Student: The target is the bacterial ATP-dependent Clp protease adapter protein ClpS, with this sequence: MSKEQTGRESGIGLAERKHLSPPRKYGVFLLNDDYTTMDFVVGVLTEIFLLAEEKAHAIMLLVHHEGKGLCGVYSRDVAQSKQQKVLDRARQEGHPLQCILEEM

The starting design is a 74-residue minibinder: QFVVDPGMSRRERRRLLREIRRVIARETAAAARELERGFEALSPEEKRERRRAYNRAARAIIRRYWDAIAELLQ

Tutor: All structures and outcomes here are computed rather than measured, with each effect judged by comparing predicted interfaces.

Student: What does W66S do to the starting design?

Tutor: Predicted binding is greatly reduced. W66, on the binder's second helix, lies against target L61, L62, H65 and E66 and hydrogen-bonds to the last two. Serine is probably too small to cover that patch, and the mutant has no reliable placement on ClpS.

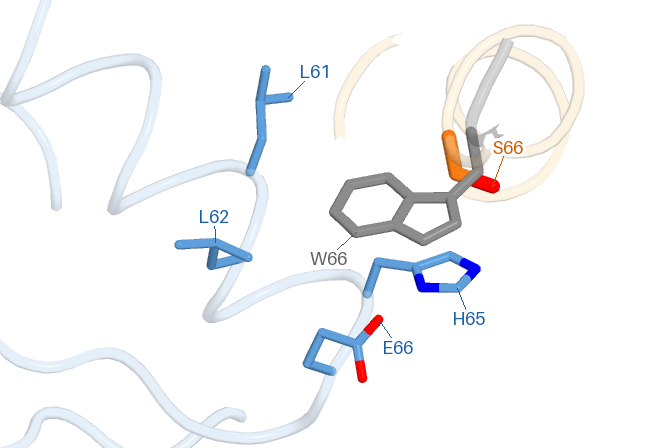
W66S overlaid on the earlier pose by target L61, L62, H65 and E66, with the old side chain gray, the new one orange and target residues blue. Throughout, dashed lines are the polar contacts of just the one model drawn; some don't hold up in repeat predictions, and the text doesn't count them.

Student: How about R21H, R51I, R52T and R59T together?

Tutor: This mutant is a much poorer predicted binder. In the starting design, binder R21 hydrogen-bonds to target H57, R51 and R52 rest on target Y35, and R59 forms a salt bridge with target D34. Removing four arginines plausibly costs both reach and polar bonding, but the new pose is uncertain and no single edit can be blamed.

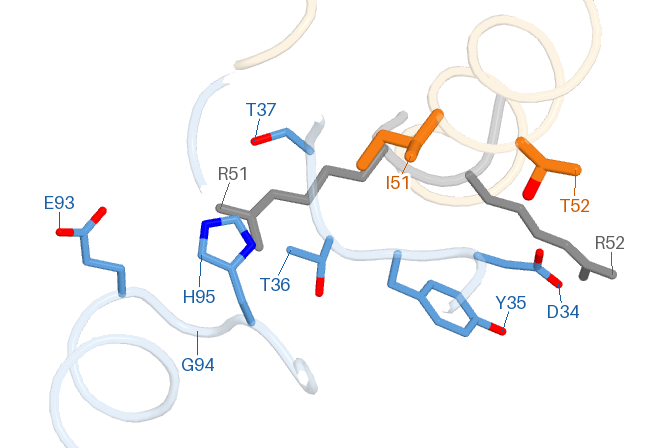
R51I and R52T near target D34, Y35, T37 and H95.

Student: And R52E, N55L, A58I and L73K?

Tutor: They are expected to hurt badly, leaving no dependable pose. Leucine cannot replace the hydrogen bonds from binder N55 to the backbone of target D34 and T36. Isoleucine may crowd target M38, which binder A58 touches. The other edits bring charges to positions facing target Y35 and the nonpolar target pair A58 and L62.

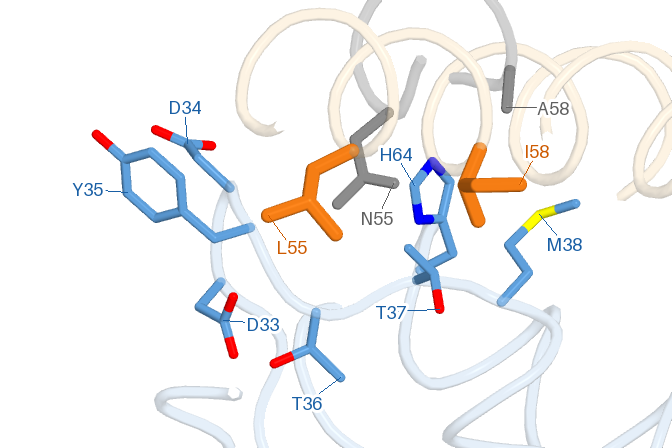
N55L and A58I laid onto the earlier pose, beside target D34, T36 and M38.

Student: What happens with N55Y, A58N, R59S and W66N?

Tutor: The combination is predicted to be very damaging. It replaces four contact residues along the second helix, including the partner of target D34's charge and the ring covering target L61 and L62. The complex cannot be modelled with confidence, so their separate effects are unknown.

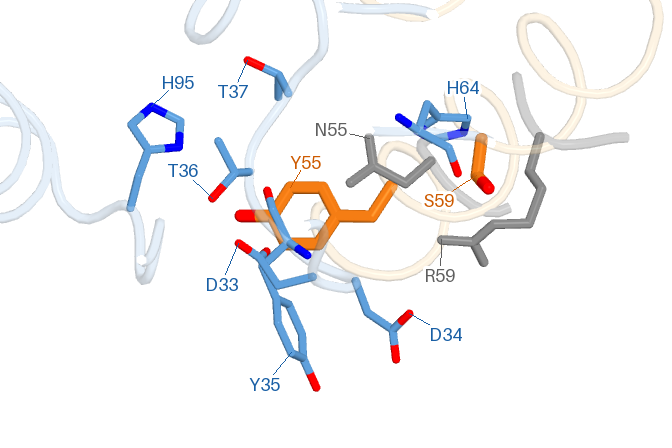
N55Y and R59S superimposed on the earlier pose, with target D34, T36 and H64.

Student: What about F2A, R48E, R59E and I62A?

Tutor: Predicted binding is sharply reduced, and no clear docking emerges. R59E puts an acid where the binder paired with target D34, inviting repulsion, while I62A shrinks a side chain that sits against target L61 and H64. Binder R48 touches target Y35 in the starting design, whereas F2, in a binder loop, has no consistent contact.

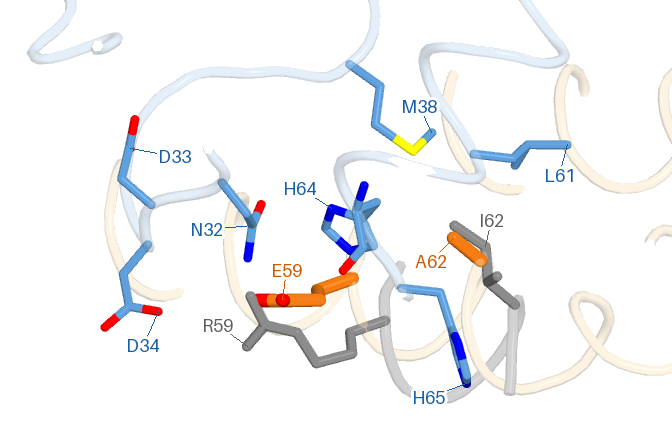
R59E and I62A on the earlier pose, near target D34, L61 and H64.

Student: How does N55D fare alone?

Tutor: It gives a far poorer predicted binder, with no trustworthy pose. Aspartate is about the size of asparagine but lacks its hydrogen-bond donor. That may break the bonds to the backbone of target D34 and T36, and the added negative charge may also be unwelcome beside this acidic loop.

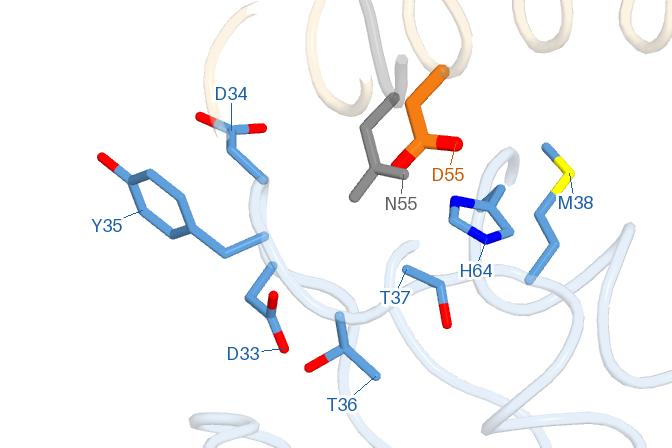
N55D beside the target stretch from D33 to M38.

Student: And R51S?

Tutor: That edit is expected to hurt severely, so the starting design is still the current lead. Binder R51 stretches across target Y35, T37 and H95 and hydrogen-bonds to the backbone of target E93 and G94. The mutant's placement is unresolved, but serine presumably cannot span those two loops.

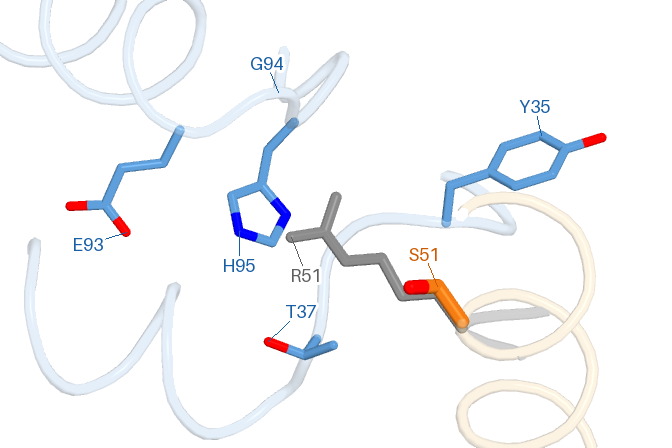
R51S overlaid on the earlier pose, with target Y35, T37, E93, G94 and H95.

Student: What does L17F do?

Tutor: Predicted binding is greatly improved, and this mutant becomes the current lead. L17, on the binder's first helix, makes no lasting contact, whereas F17 meets target E54, A58 and L61. The larger, flat ring seems to reach a partly nonpolar helix surface that leucine leaves uncovered.

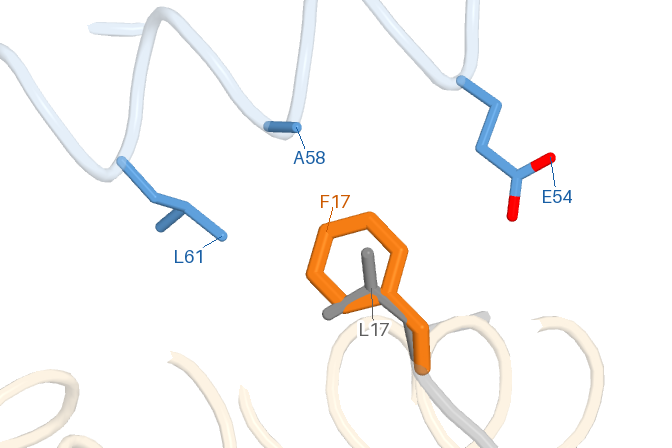
L17F facing target E54, A58 and L61.

Student: With F17 in place, what about N55I?

Tutor: It is predicted to be highly damaging and is dropped. Binder I55 touches target D34 and Y35, but asparagine's backbone hydrogen bonds and its contact with target H64 disappear. Binder R51 also loses hold of target T37, G94 and H95, suggesting that N55 helps seat this part of the helix.

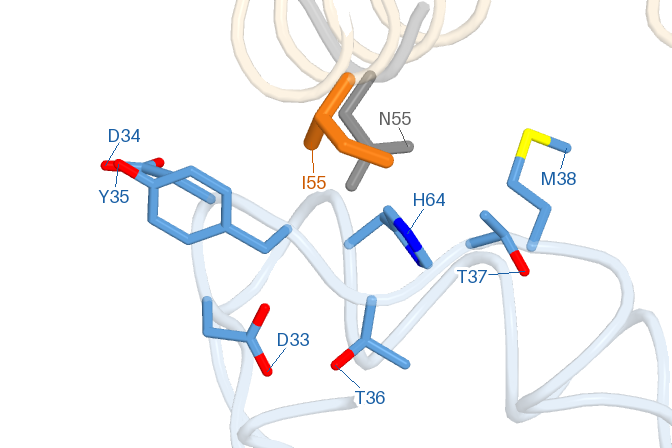
N55I next to target D34, Y35, T36 and H64.

Student: How do R21V and A32K turn out?

Tutor: They make a better predicted binder, and both join the current lead. Binder V21 still touches target H57, though without arginine's hydrogen bond, and K32 forms a salt bridge with target D39 where alanine had no steady partner. Elsewhere, binder F17 gains contact with target H57, R18 pairs with target E54, and Y54 reaches target T37. The new charge pair at K32 is a plausible contributor, but neither edit is tested alone.

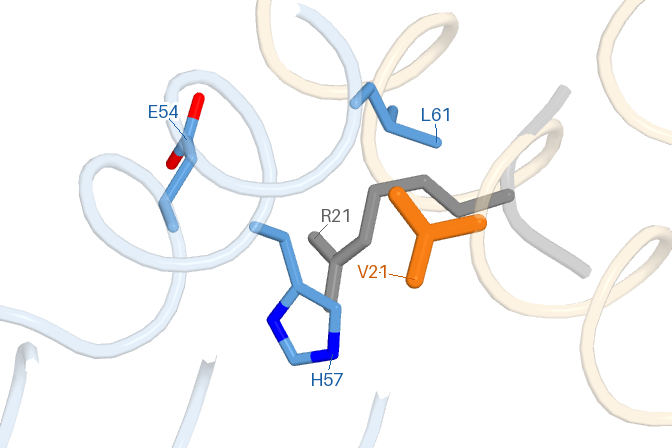
R21V with target E54, H57 and L61.

Student: What is the effect of R51Y?

Tutor: Predicted binding is essentially unchanged, so the current lead keeps R51. Tyrosine preserves the contacts with target Y35, T37 and H95 but gives up the bonds to the target backbone at E93 and G94, while binder T28 picks up target M38. Set beside the serine result, this suggests that covering the site matters more than carrying a positive charge.

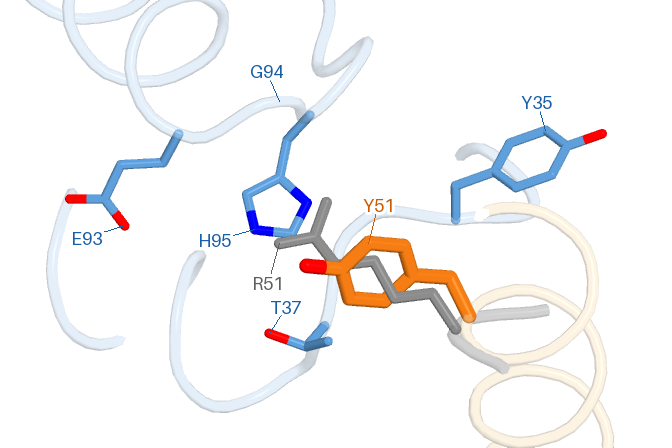
R51Y among target Y35, T37, E93, G94 and H95.

Student: And R14H, R48I, Y54Q and W66F?

Tutor: Together they are expected to hurt a great deal, and no convincing pose remains. In the current lead, binder R14 forms a salt bridge with target E54, R48 meets target Y35, and Y54 covers target T37 and M38. W66F keeps a ring, but a smaller one that cannot hydrogen-bond to target H65. Whether phenylalanine alone would serve remains open.

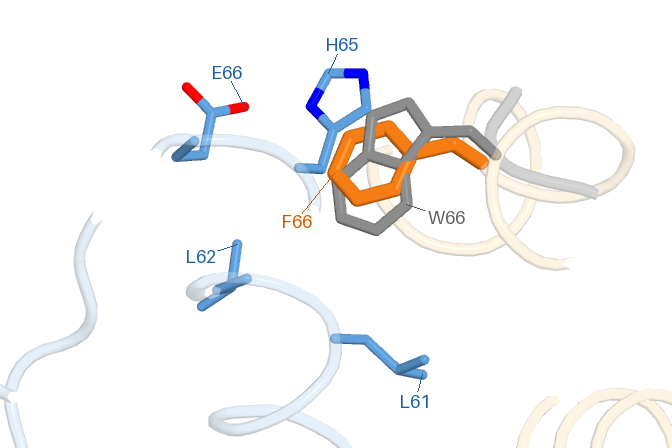
W66F by target L61, L62, H65 and E66.

Student: What comes of I24E, R52E, R59K and I69T?

Tutor: The result is a much poorer predicted binder whose position is uncertain. Binder I69 rests on target L61 and I24 grazes it, so polar replacements may suit that leucine badly. R52E brings an acid toward target Y35 in the acidic loop, while binder R59 has only marginal contacts in the current lead.

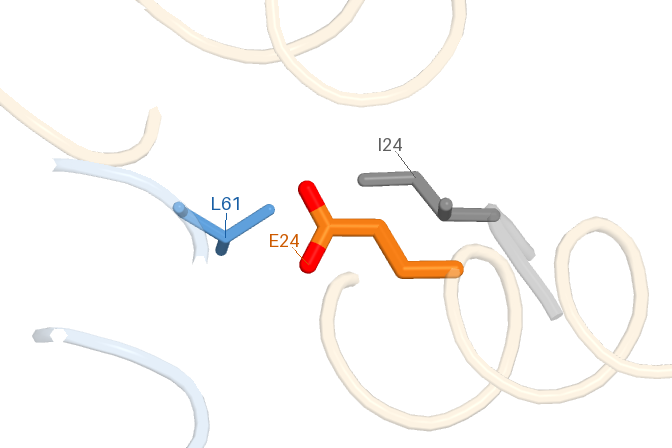
I24E placed on the earlier pose near target L61.

Student: How about R51Y, A53V, A58G and I61A?

Tutor: This set is predicted to be advantageous, and all four edits enter the current lead. Binder Y51 covers target Y35, T37 and H95 as arginine did, and this time hydrogen-bonds to the backbone of target E93. Binder G58 only skims target M38, which alanine lay against, but binder I24 and T28 now meet that methionine. Binder Y54 gains a hydrogen bond to target D39, while N55 loses one to target D34.

Neither binder position 53 nor 61 has a steady target contact, before or after. Smaller side chains may let the helices settle differently around target M38. Since R51Y alone is neutral, the gain seems to need at least one of its companions.

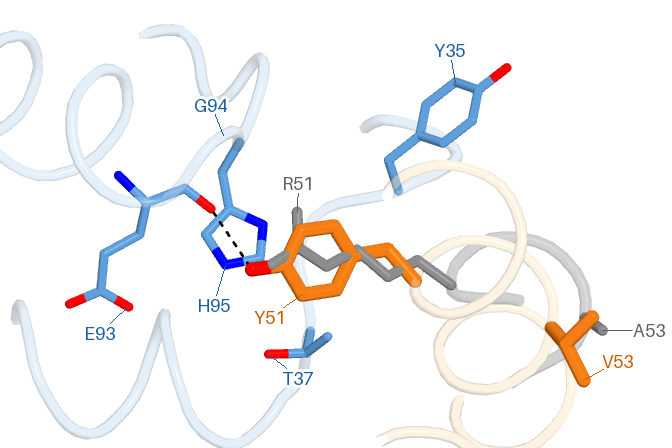
R51Y and A53V, with target Y35, T37, E93 and H95.

Student: What does Y54W do from there?

Tutor: Predicted binding is reduced, so tyrosine stays. Tryptophan still lies against target T37 and M38 but loses both the contact and the hydrogen bond with target D39. Tyrosine's hydroxyl probably supplies something the larger ring cannot.

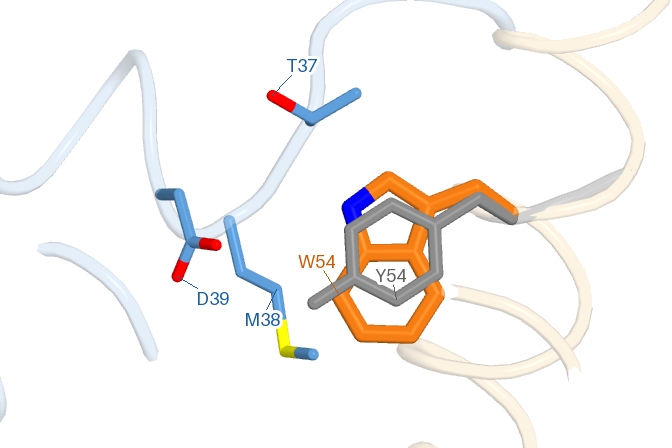
Y54W beside target T37, M38 and D39.

Student: And I62L?

Tutor: It is predicted to be strongly damaging and is not kept. Leucine retains target L61, H64 and H65 but loses target M38, as do binder I24, T28 and Y54. Binder N55 regains its bond to target D34, evidently without compensating. The two side chains differ only in branching, so the fit around the methionine appears very sensitive to shape.

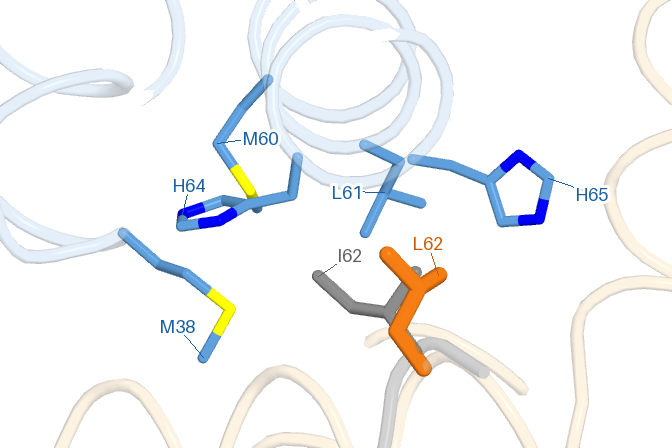
I62L among target M38, L61, H64 and H65.

Student: What about F17K, T28D, R48A and W66V?

Tutor: This mutant is a far poorer predicted binder, with no credible docking. Charges replace binder F17, which lies on target A58 and L61, and binder T28, which touches target M38. The other edits shorten side chains facing target Y35 and L62. Lost nonpolar contact is a likely cause, though the edits cannot be separated.

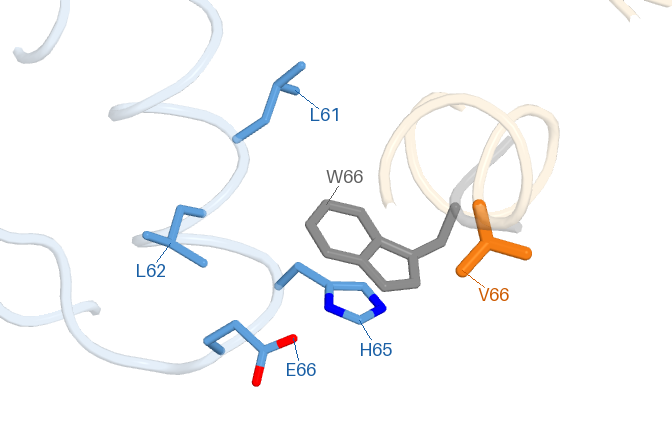
W66V opposite target L61, L62, H65 and E66.

Student: How do R14K, R48K, Y51F and N55I fare?

Tutor: Predicted binding is greatly reduced, and the current lead stands. The lysines preserve contact with target E54 and Y35. However, binder F51 loses target H95 and the bond to target E93, and I55 cannot make asparagine's bonds, now to the backbone of target D33 and T36. Binder I24 also leaves target M38, and Y54 leaves target D39. N55I is a suspect, given its earlier effect alone.

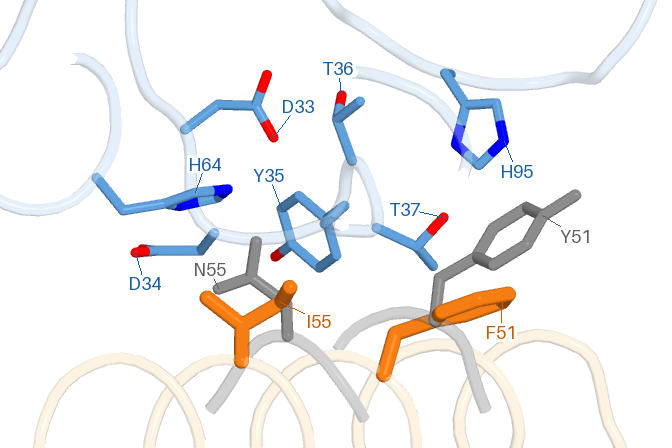
N55I and Y51F near target D33, Y35, T36 and H95.

Student: Which design is best overall?

Tutor: The one carrying L17F, R21V, A32K, R51Y, A53V, A58G and I61A, a far better predicted binder than the start. Its sequence is: QFVVDPGMSRRERRRLFREIVRVIARETAAAKRELERGFEALSPEEKRERYRVYNRAGRAAIRRYWDAIAELLQ

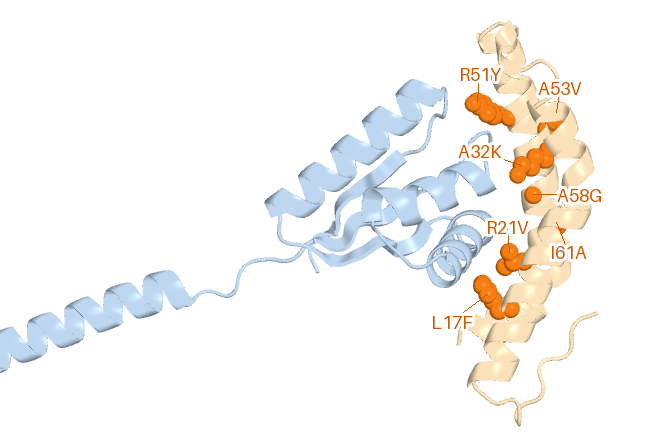
The final complex, with the target pale blue, the binder pale orange and side chains that differ from the start as orange spheres.

Student: So what does ClpS want from a binder?

Tutor: The predictions favor large aromatic side chains at binder positions 17 and 66, covering the target helix around L61. They also favor a close fit around target M38, with isoleucine at binder position 62 and support from I24, T28 and Y54.

Along the target loops, they favor asparagine at binder position 55 for backbone hydrogen bonds, and a far-reaching arginine or tyrosine at 51. Target D39 appears well served by binder Y54 and possibly K32.

The edits to avoid, on these predictions, are shrinking binder position 51 or 66 to serine, making 55 acidic or nonpolar, and even the mild-looking I62L and Y54W. New acids facing the target's D34 loop and charges on its nonpolar patches also look unfavorable, though that evidence comes mostly from combined edits.